Engineer: The target is HUB1, a ubiquitin-like modifier from Dothideomycetes. Our binder is an antibody Fv, numbered sequentially along each chain.

Target sequence: MIIVTVNDRLGTKAQIPCLASDSVKAFKAMVAAHIGRAPHEIMLKRQGERPFKDVLSLEDYGVSHGVQLDLELDTGD

Starting design: VH: QVQLVQSGAEVKKPGASVKVSCKAFGYTFTNYIIHWVRQAPGQGLEWVGWIDPGRGETRYAQKFQGRVTMTRDTSISTAYMELSRLRSDDTAVYYCARLDTTLAFSLGSWGQGTMVTVSS VL: DIQMTQSPSSVSASVGDRVTIACQASQYVRFWLNWYQQRPGKAPQLLIYAAFFLASGVPSRFSGSGSGTDFTLTINSLQPEDFATYYCQQLSKLPWTFGGGTKLEIK

The predicted pose of the binder on its target:
């Protein structure tokens, strides 16, 4: 189990327990559920990079314990 | 530093409504979901629902759907839970609690509780 | 809904003892399992999150373990202030549900 930090657009940080082998889809679904959003309404990325693809795993993107990611809303400006 | 202060105890007759308040201190009220959890005397904990104060969005446990309304007033950083058509088995302490994103979405900060007694 | 079953419902133990409390989920919750301590007349307080991380200020004599459906809270070297009721809670799926509680009585 690893802890990933997600910076949301409201300036708060979330500490997300997960597995490095989790798909981006599964990770987004868990985060979305806790913030009252649908998974397709959010994008997961590193600063300055393209959004992560749902079908890949966190470890495919080199995500490990203590990594910080950005969460952006796809449907709001 | 995070503090949730709830309104005082209430005594109600069956069929009435009650509205419990939860005032937030020490953080940006609109950034964190508020959950409501109740506890009947001598019993365990039961989740009632949550409100997102920023968007006004709510989710209720099915058993309370149609009887509970959660609202907020962002100008005074206060969340409310109103329960209607009260029955004697609604007698409980009602807690508000803040979702703590730094604790993996755990309920890390709780109000002191509001005792609601429903008696005929 | 996911049912959470705690055992035992109560336990009596002496200061210095080691106590374990079990919690079982009716469905897979992975590590989305919290433990709360509730002292008489007080609101619950978060004790453990994500099955085994201690909340701020929680003494190291508390520990959590397990994943999936079977979880354990362990208290090493019981202290007088540990008499309380302990609840597990799943947060994998709404509605969030709690175990029935375990009342710990200190002799």
């Amino acid at each position: 189990m690893i802890i990933v930090t997600v910076n949301d657009r409201l300036g708060t940080k979330a500490q997300i327990p997960c597995l490095a082998s989790d798909s981006v889809k599964a990770f987004k679904a868990m985060v979305a559920a806790h913030i009252g959003r649908a998974p397709h309404e959010i994008m997961l990325k590193r600063q300055g990079e393209r959004p992560f693809k749902d079908v890949l795993s966190l470890e495919d993107y080199g995500v490990s314990h203590g990594v910080q990611l950005d969460l952006e809303l796809d449907t709001g400006d | 530093q995070v503090q949730l202060v709830q309104s005082g105890a209430e005594v109600k007759k069956p069929g009435a409504s009650v509205k419990v308040s939860c005032k937030a201190f020490g953080y940006t009220f609109t950034n964190y979901i508020i959950h409501w959890v109740r506890q009947a005397p001598g019993q365990g904990l039961e989740w009632v629902g949550w409100i997102d104060p920023g968007r006004g969005e709510t989710r209720y446990a099915q058993k309370f759907q149609g009887r509970v309304t959660m609202t907020r007033d962002t100008s005074i950083s206060t969340a409310y839970m109103e329960l209607s058509r009260l029955r004697s088995d609604d007698t409980a302490v009602y807690y508000c609690a803040r979702l703590d994103t730094t604790l993996a979405f755990s309920l890390g900060s709780w109000g002191q509780g509001t005792m609601v007694t429903v008696s005929s | 809904d996911i049912q959470m079953t705690q055992s035992p419902s109560s336990v009596s133990a002496s200061v210095g003892d080691r106590v374990t409390i079990a919690c079982q989920a009716s469905q897979y919750v992975r590590f989305w399992l919290n433990w709360y301590q509730q002292r008489p007349g007080k609101a619950p307080q978060l004790l453990i999150y994500a099955a085994f991380f201690l909340a701020s200020g929680v003494p190291s004599r508390f520990s959590g373990s397990g994943s999936g459906t079977d979880f354990t809270l362990t208290i090493n070297s019981l202290q007088p202030e540990d008499f309380a009721t302990y609840y597990c809670q799943q947060l994998s799926k709404l509605p969030w549900t709690f175990g029935g509680g375990t009342k710990l009585e200190i002799k």

Where does the antibody sit?

Analyst: Nothing here is measured: the structures and every effect on binding are a model's predictions. The site includes the target's Met1 and Ile3, the strand from Thr12 to Cys18, and helix residues Met30, His34 and Ile35. Heavy-chain CDR3 lies along the strand and reaches the helix, while light-chain CDR1 and CDR2 cover the area around target Pro17 and Met1.

Engineer: Classify the effect of light-chain F52I on binding as increased, decreased or unchanged.

Analyst: Increased, by prediction, so it is carried forward. Both side chains at this CDR2 position rest against target Met1. Contacts also appear between heavy-chain Asn31 and target Leu10, and between light-chain Trp96 and target His34, so the smaller isoleucine may let the antibody settle differently.

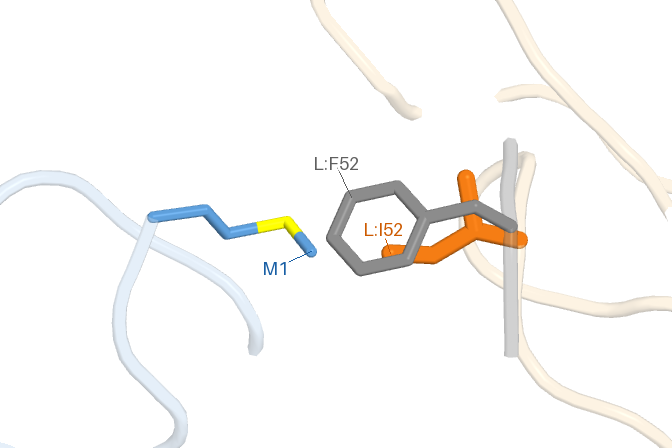
Light-chain F52I beside target Met1, with the old side chain gray, the new one orange and the target blue. Dashes in these pictures mark polar contacts in a single prediction; the description keeps to bonds found in a majority of the models.

Engineer: Is light-chain S92Y a gain-of-affinity substitution?

Analyst: Yes, predicted affinity improves, and it joins the best design so far. Serine in this CDR3 position only grazes target Met30, whereas tyrosine lies against it. An aromatic ring probably offers the methionine a broader nonpolar surface.

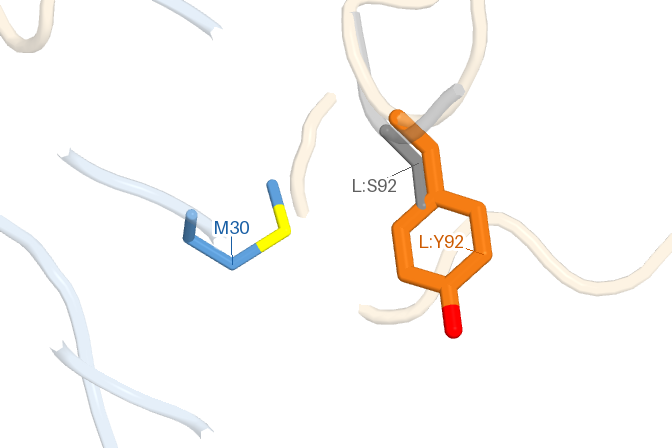
Light-chain S92Y beside target Met30.

Engineer: Would heavy-chain A104S be a gain or a loss for binding?

Analyst: Neither one; the prediction is about the same, and alanine stays. Both residues at this CDR3 position touch target Pro17 and hydrogen-bond to the backbone of target Gln15, so the hydroxyl seems to add little.

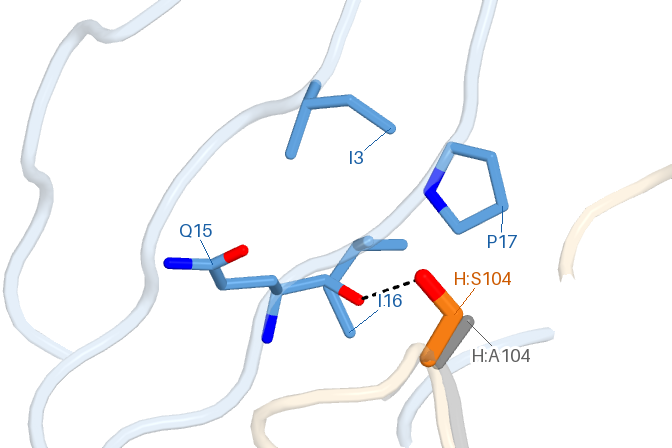
Heavy-chain A104S with target Ile3, Gln15, Ile16 and Pro17.

Engineer: Tell me whether the light-chain W32L variant gains or loses affinity.

Analyst: It loses a great deal of predicted affinity. The CDR1 tryptophan spans target Pro17, Met30 and His34, but leucine reaches only Met30. Heavy-chain CDR3 also loses contacts with target Ala14 and Ile35. Leucine is probably too small to bridge strand and helix.

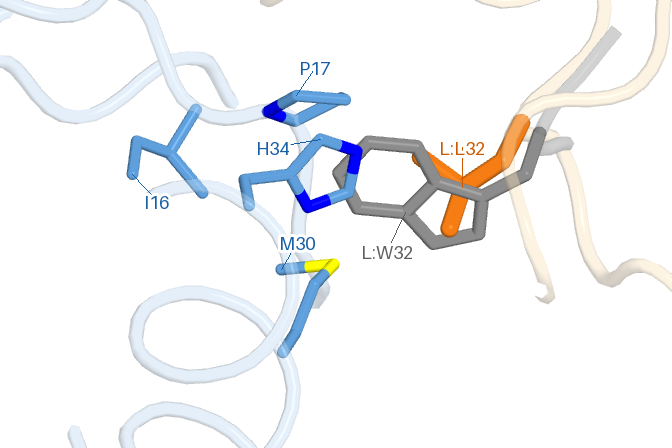
Light-chain W32L with target Ile16, Pro17, Met30 and His34.

Engineer: Is binding increased, decreased or unchanged with heavy-chain R55E?

Analyst: Sharply decreased, in the prediction. The CDR2 arginine hydrogen-bonds to the backbone of target Gly36 and leans on target Arg37 despite their like charges. Glutamate looks complementary, yet the variant has no reliable modelled placement. Its side chain cannot donate that hydrogen bond, which may matter more than charge.

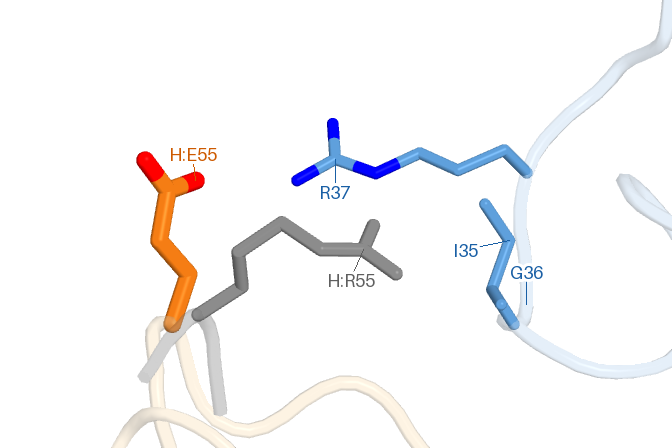
Heavy-chain R55E with target Ile35, Gly36 and Arg37.

Engineer: Does heavy-chain T101E improve affinity?

Analyst: No, it reduces predicted affinity. The CDR3 threonine hydrogen-bonds to the backbone of target Lys13. Glutamate keeps the backbone pairing with target Gln15, but gives up the Lys13 bond and brings negative charge near target Asp8, both plausible costs. Heavy-chain Tyr32 also comes away from target Thr12.

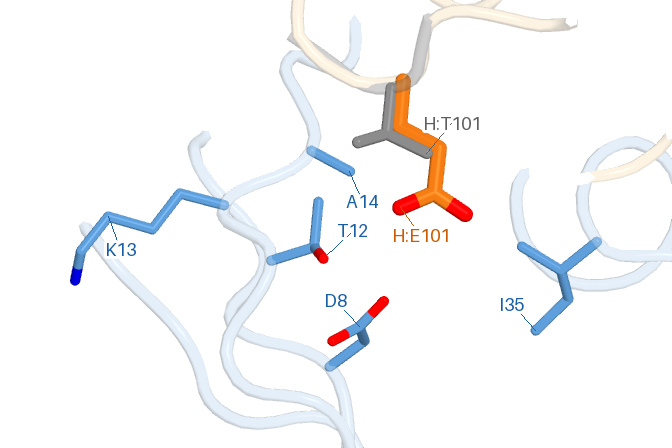
Heavy-chain T101E with target Asp8, Thr12, Lys13 and Ala14.

Engineer: Would light-chain W32F/L91N be a gain or a loss?

Analyst: A predicted loss. Phenylalanine still meets target Pro17, Met30 and His34, though with a smaller ring. In CDR3, asparagine retains leucine's backbone hydrogen bond to target His34 but not its packing, and light-chain Trp96 leaves that histidine too. This trial alone cannot separate the two substitutions.

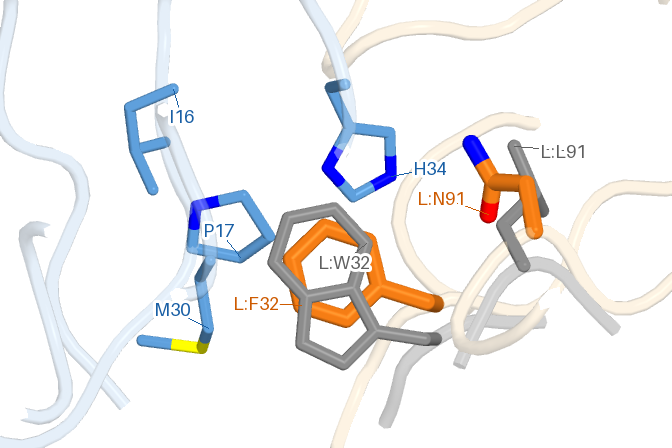
Light-chain W32F/L91N with target Ile16, Pro17, Met30 and His34.

Engineer: Does the light-chain W32Q variant gain or lose affinity?

Analyst: It is predicted to lose heavily. No dependable bound structure emerges, so there are no new contacts to read. A flexible, polar glutamine presumably cannot replace the broad ring lying across target Pro17, Met30 and His34.

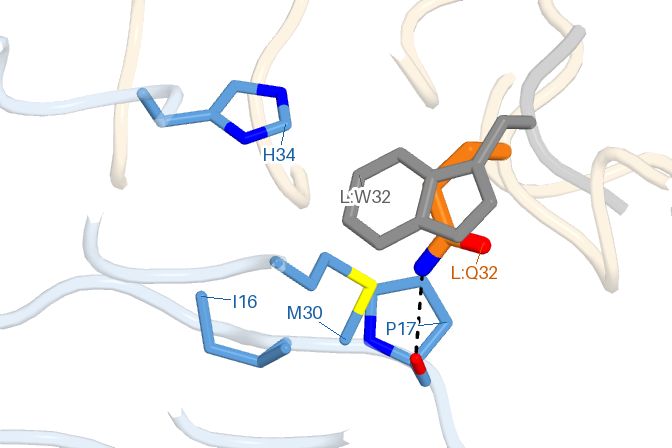
Light-chain W32Q with target Ile16, Pro17, Met30 and His34.

Engineer: Classify the effect of light-chain R30Y/W32F on binding.

Analyst: Greatly decreased, as computed, and the variant's placement is uncertain. The CDR1 arginine touches target Leu19 and forms a salt bridge with target Asp22, which tyrosine cannot make. Losing that charge pair may compound the effect of shrinking the tryptophan.

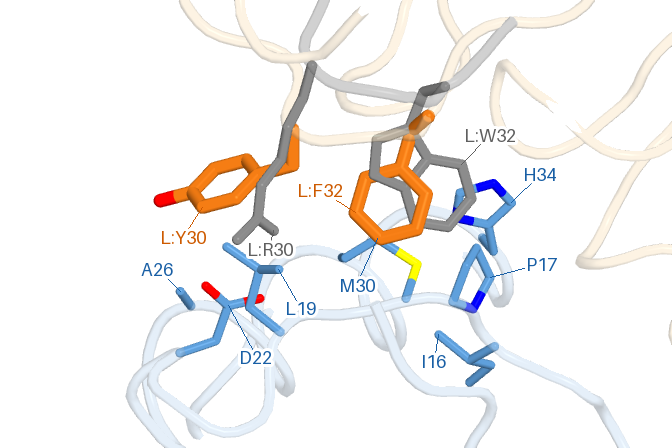
Light-chain R30Y/W32F with target Pro17, Leu19, Asp22, Met30 and His34.

Engineer: Is light-chain F53I a gain-of-affinity substitution?

Analyst: Yes, modelled affinity improves, making this the best design so far. Isoleucine keeps this CDR2 position's contacts with target Met1 and Ile3. Meanwhile, light-chain Ala50 gains target Met1 and light-chain Phe31 gains target Leu19, suggesting that less bulk lets the neighbours sit closer.

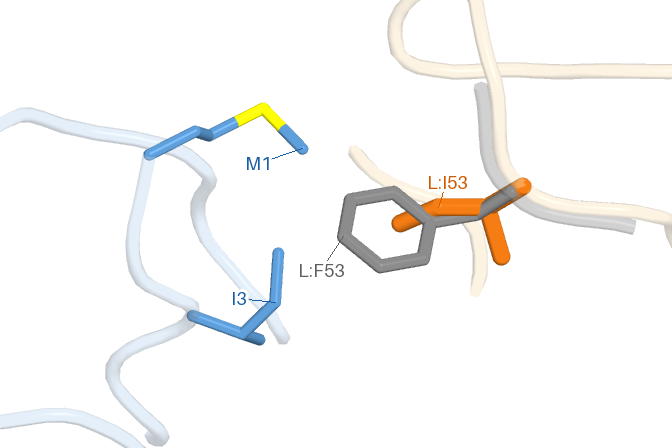
Light-chain F53I with target Met1 and Ile3.

Engineer: Would heavy-chain I33L/F105G be a gain or a loss?

Analyst: A large predicted loss, with no trustworthy arrangement of the complex. The CDR1 isoleucine touches target Ile35, while the CDR3 phenylalanine nestles among target Ile16, Val31, His34 and Ile35. Glycine probably leaves a cavity there, although leucine's different branching could also contribute.

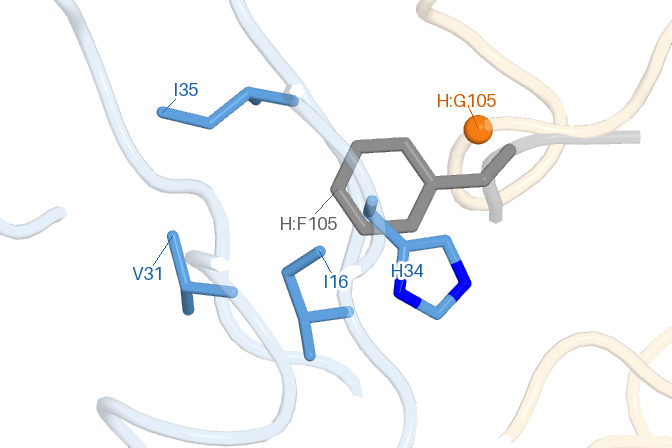
Heavy-chain F105G with target Ile16, Val31, His34 and Ile35.

Engineer: Tell me whether heavy-chain F105S gains or loses affinity.

Analyst: It loses much of its predicted affinity, and again cannot be placed reliably. This time the phenylalanine changes alone, supporting the idea that this largely hydrophobic patch needs more than a small polar side chain.

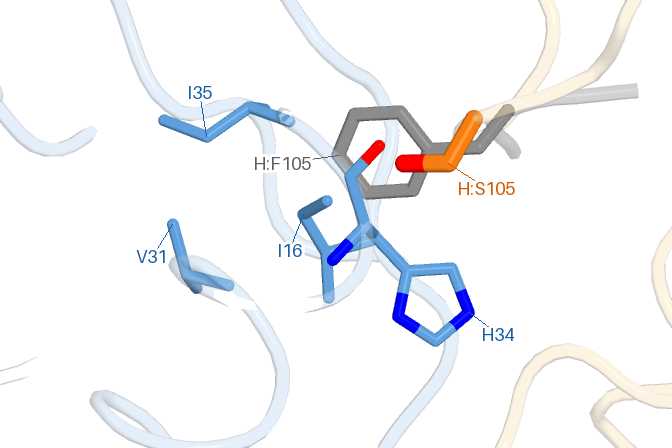
Heavy-chain F105S with target Ile16, Val31, His34 and Ile35.

Engineer: How would you classify the effect of light-chain L91N alone?

Analyst: Predicted binding is essentially unchanged, so it is not adopted here. Packing against target His34 goes, but the backbone hydrogen bond remains, and light-chain Trp32 picks up target Ile16. That tolerance points to W32F as the likelier cost in the light-chain W32F/L91N trial.

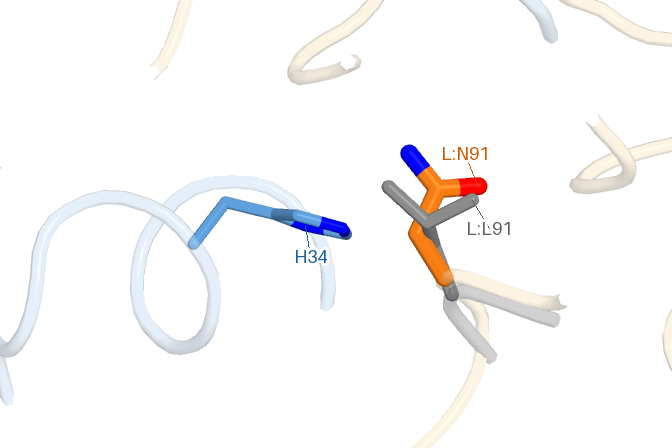
Light-chain L91N beside target His34.

Engineer: Does heavy-chain R55Y raise affinity?

Analyst: No, it reduces computed affinity. In the best design so far, arginine hydrogen-bonds to the backbones of target Ile35 and Gly36. Tyrosine makes no lasting contact, so removing the like charge beside target Arg37 apparently does not repay the lost bonds.

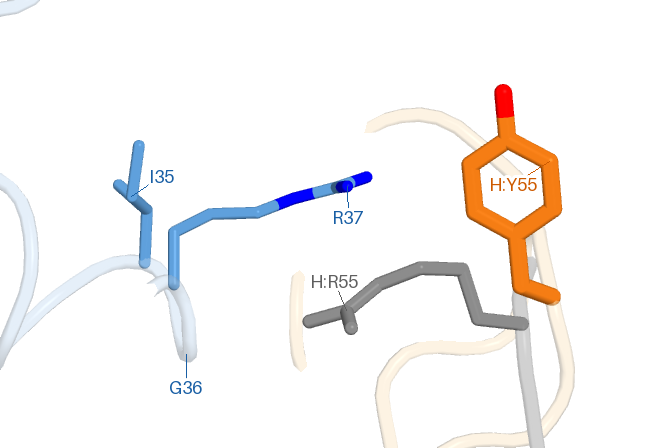
Heavy-chain R55Y with target Ile35, Gly36 and Arg37.

Engineer: Would heavy-chain R55K with light-chain R30G be a gain or a loss?

Analyst: A large loss is predicted. Lysine keeps the positive charge near target Arg37 without arginine's hydrogen bonds or packing. Glycine gives up both target Leu19 and the salt bridge to target Asp22. Either change could be costly, and their shares are unknown.

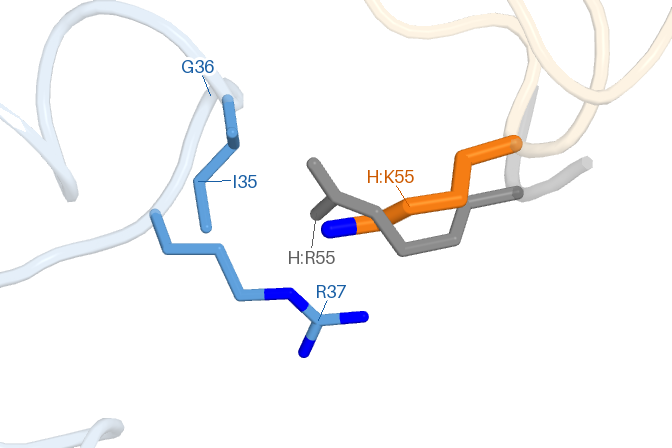
Heavy-chain R55K with target Ile35, Gly36 and Arg37.

Engineer: Does light-chain F31I/I52F gain or lose affinity?

Analyst: It is expected to lose substantially, and its bound position is unresolved. The CDR1 phenylalanine covers target Met1, Pro17, Cys18 and Leu19, a spread isoleucine may be unable to match. The other substitution undoes the earlier favorable change beside target Met1, so both may contribute.

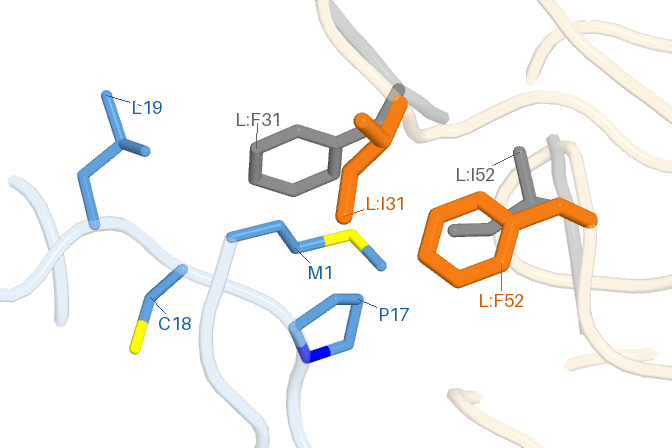
Light-chain F31I/I52F, laid onto the earlier design's pose, with target Met1, Pro17, Cys18 and Leu19.

Engineer: Classify the effect of heavy-chain T102M with light-chain L91N.

Analyst: Increased binding is predicted, and both are carried forward. The CDR3 threonine only brushes target Lys13 and Gln15, whereas the longer methionine lies along Lys13, Ala14 and Gln15. Asparagine keeps the backbone bond to target His34. Since light-chain L91N alone is about neutral, methionine's coverage of the strand probably supplies the gain.

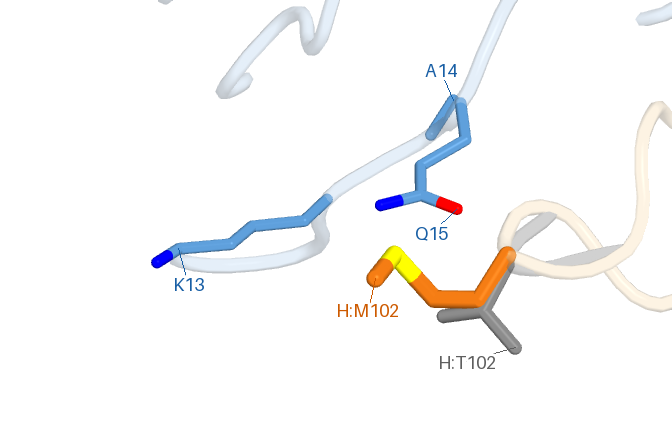
Heavy-chain T102M with target Lys13, Ala14 and Gln15.

Engineer: Does heavy-chain R55Q with light-chain F31I improve affinity?

Analyst: No, it greatly reduces predicted affinity. Glutamine loses arginine's hold on target Ile35, Gly36 and Arg37, and isoleucine retains only target Pro17 from the ring's contacts. Heavy-chain Ile33 and Trp50 and light-chain Tyr92 also lose contacts, suggesting a wider loosening that cannot be assigned to either substitution.

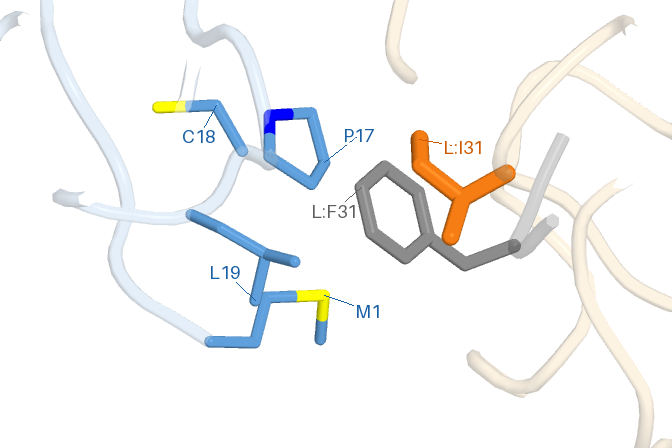
Light-chain F31I with target Met1, Pro17, Cys18 and Leu19.

Engineer: Which design is best overall?

Analyst: The one combining heavy-chain T102M with light-chain F52I/F53I/L91N/S92Y. Its predicted binding is far better than the starting design's, and its interface is modelled with confidence.

Final design: VH: QVQLVQSGAEVKKPGASVKVSCKAFGYTFTNYIIHWVRQAPGQGLEWVGWIDPGRGETRYAQKFQGRVTMTRDTSISTAYMELSRLRSDDTAVYYCARLDTMLAFSLGSWGQGTMVTVSS VL: DIQMTQSPSSVSASVGDRVTIACQASQYVRFWLNWYQQRPGKAPQLLIYAAIILASGVPSRFSGSGSGTDFTLTINSLQPEDFATYYCQQNYKLPWTFGGGTKLEIK

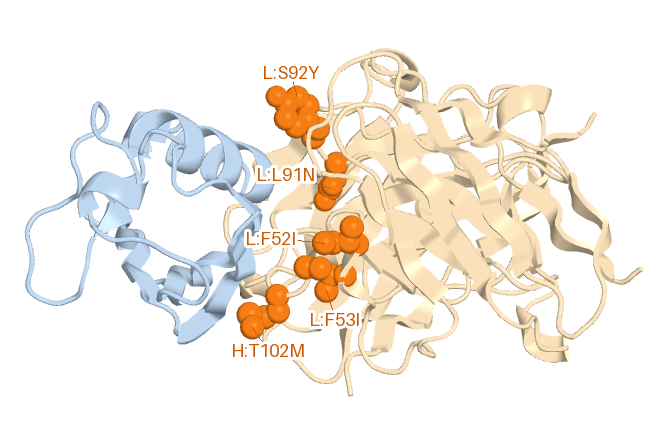
The final complex, with the target pale blue, the binder pale orange and side chains that differ from the start as orange spheres.

Engineer: What does this target want from a binder?

Analyst: The predictions favor large aromatics between its strand and helix, namely heavy-chain Phe105 and light-chain Trp32. They also favor hydrogen bonds to its backbone from heavy-chain Thr101 and Arg55. Light-chain Phe31 and the salt bridge from light-chain Arg30 look valuable too, though that evidence comes only from paired substitutions.

Around that core, they favor isoleucines at light-chain positions 52 and 53 near target Met1, tyrosine at light-chain 92 against target Met30, and methionine at heavy-chain 102 along the strand. Light-chain 91 accepts leucine or asparagine, and heavy-chain 104 alanine or serine. They argue against shrinking the central aromatics, putting an acidic side chain near target Asp8, or replacing a hydrogen-bonding arginine merely because another positive charge lies nearby.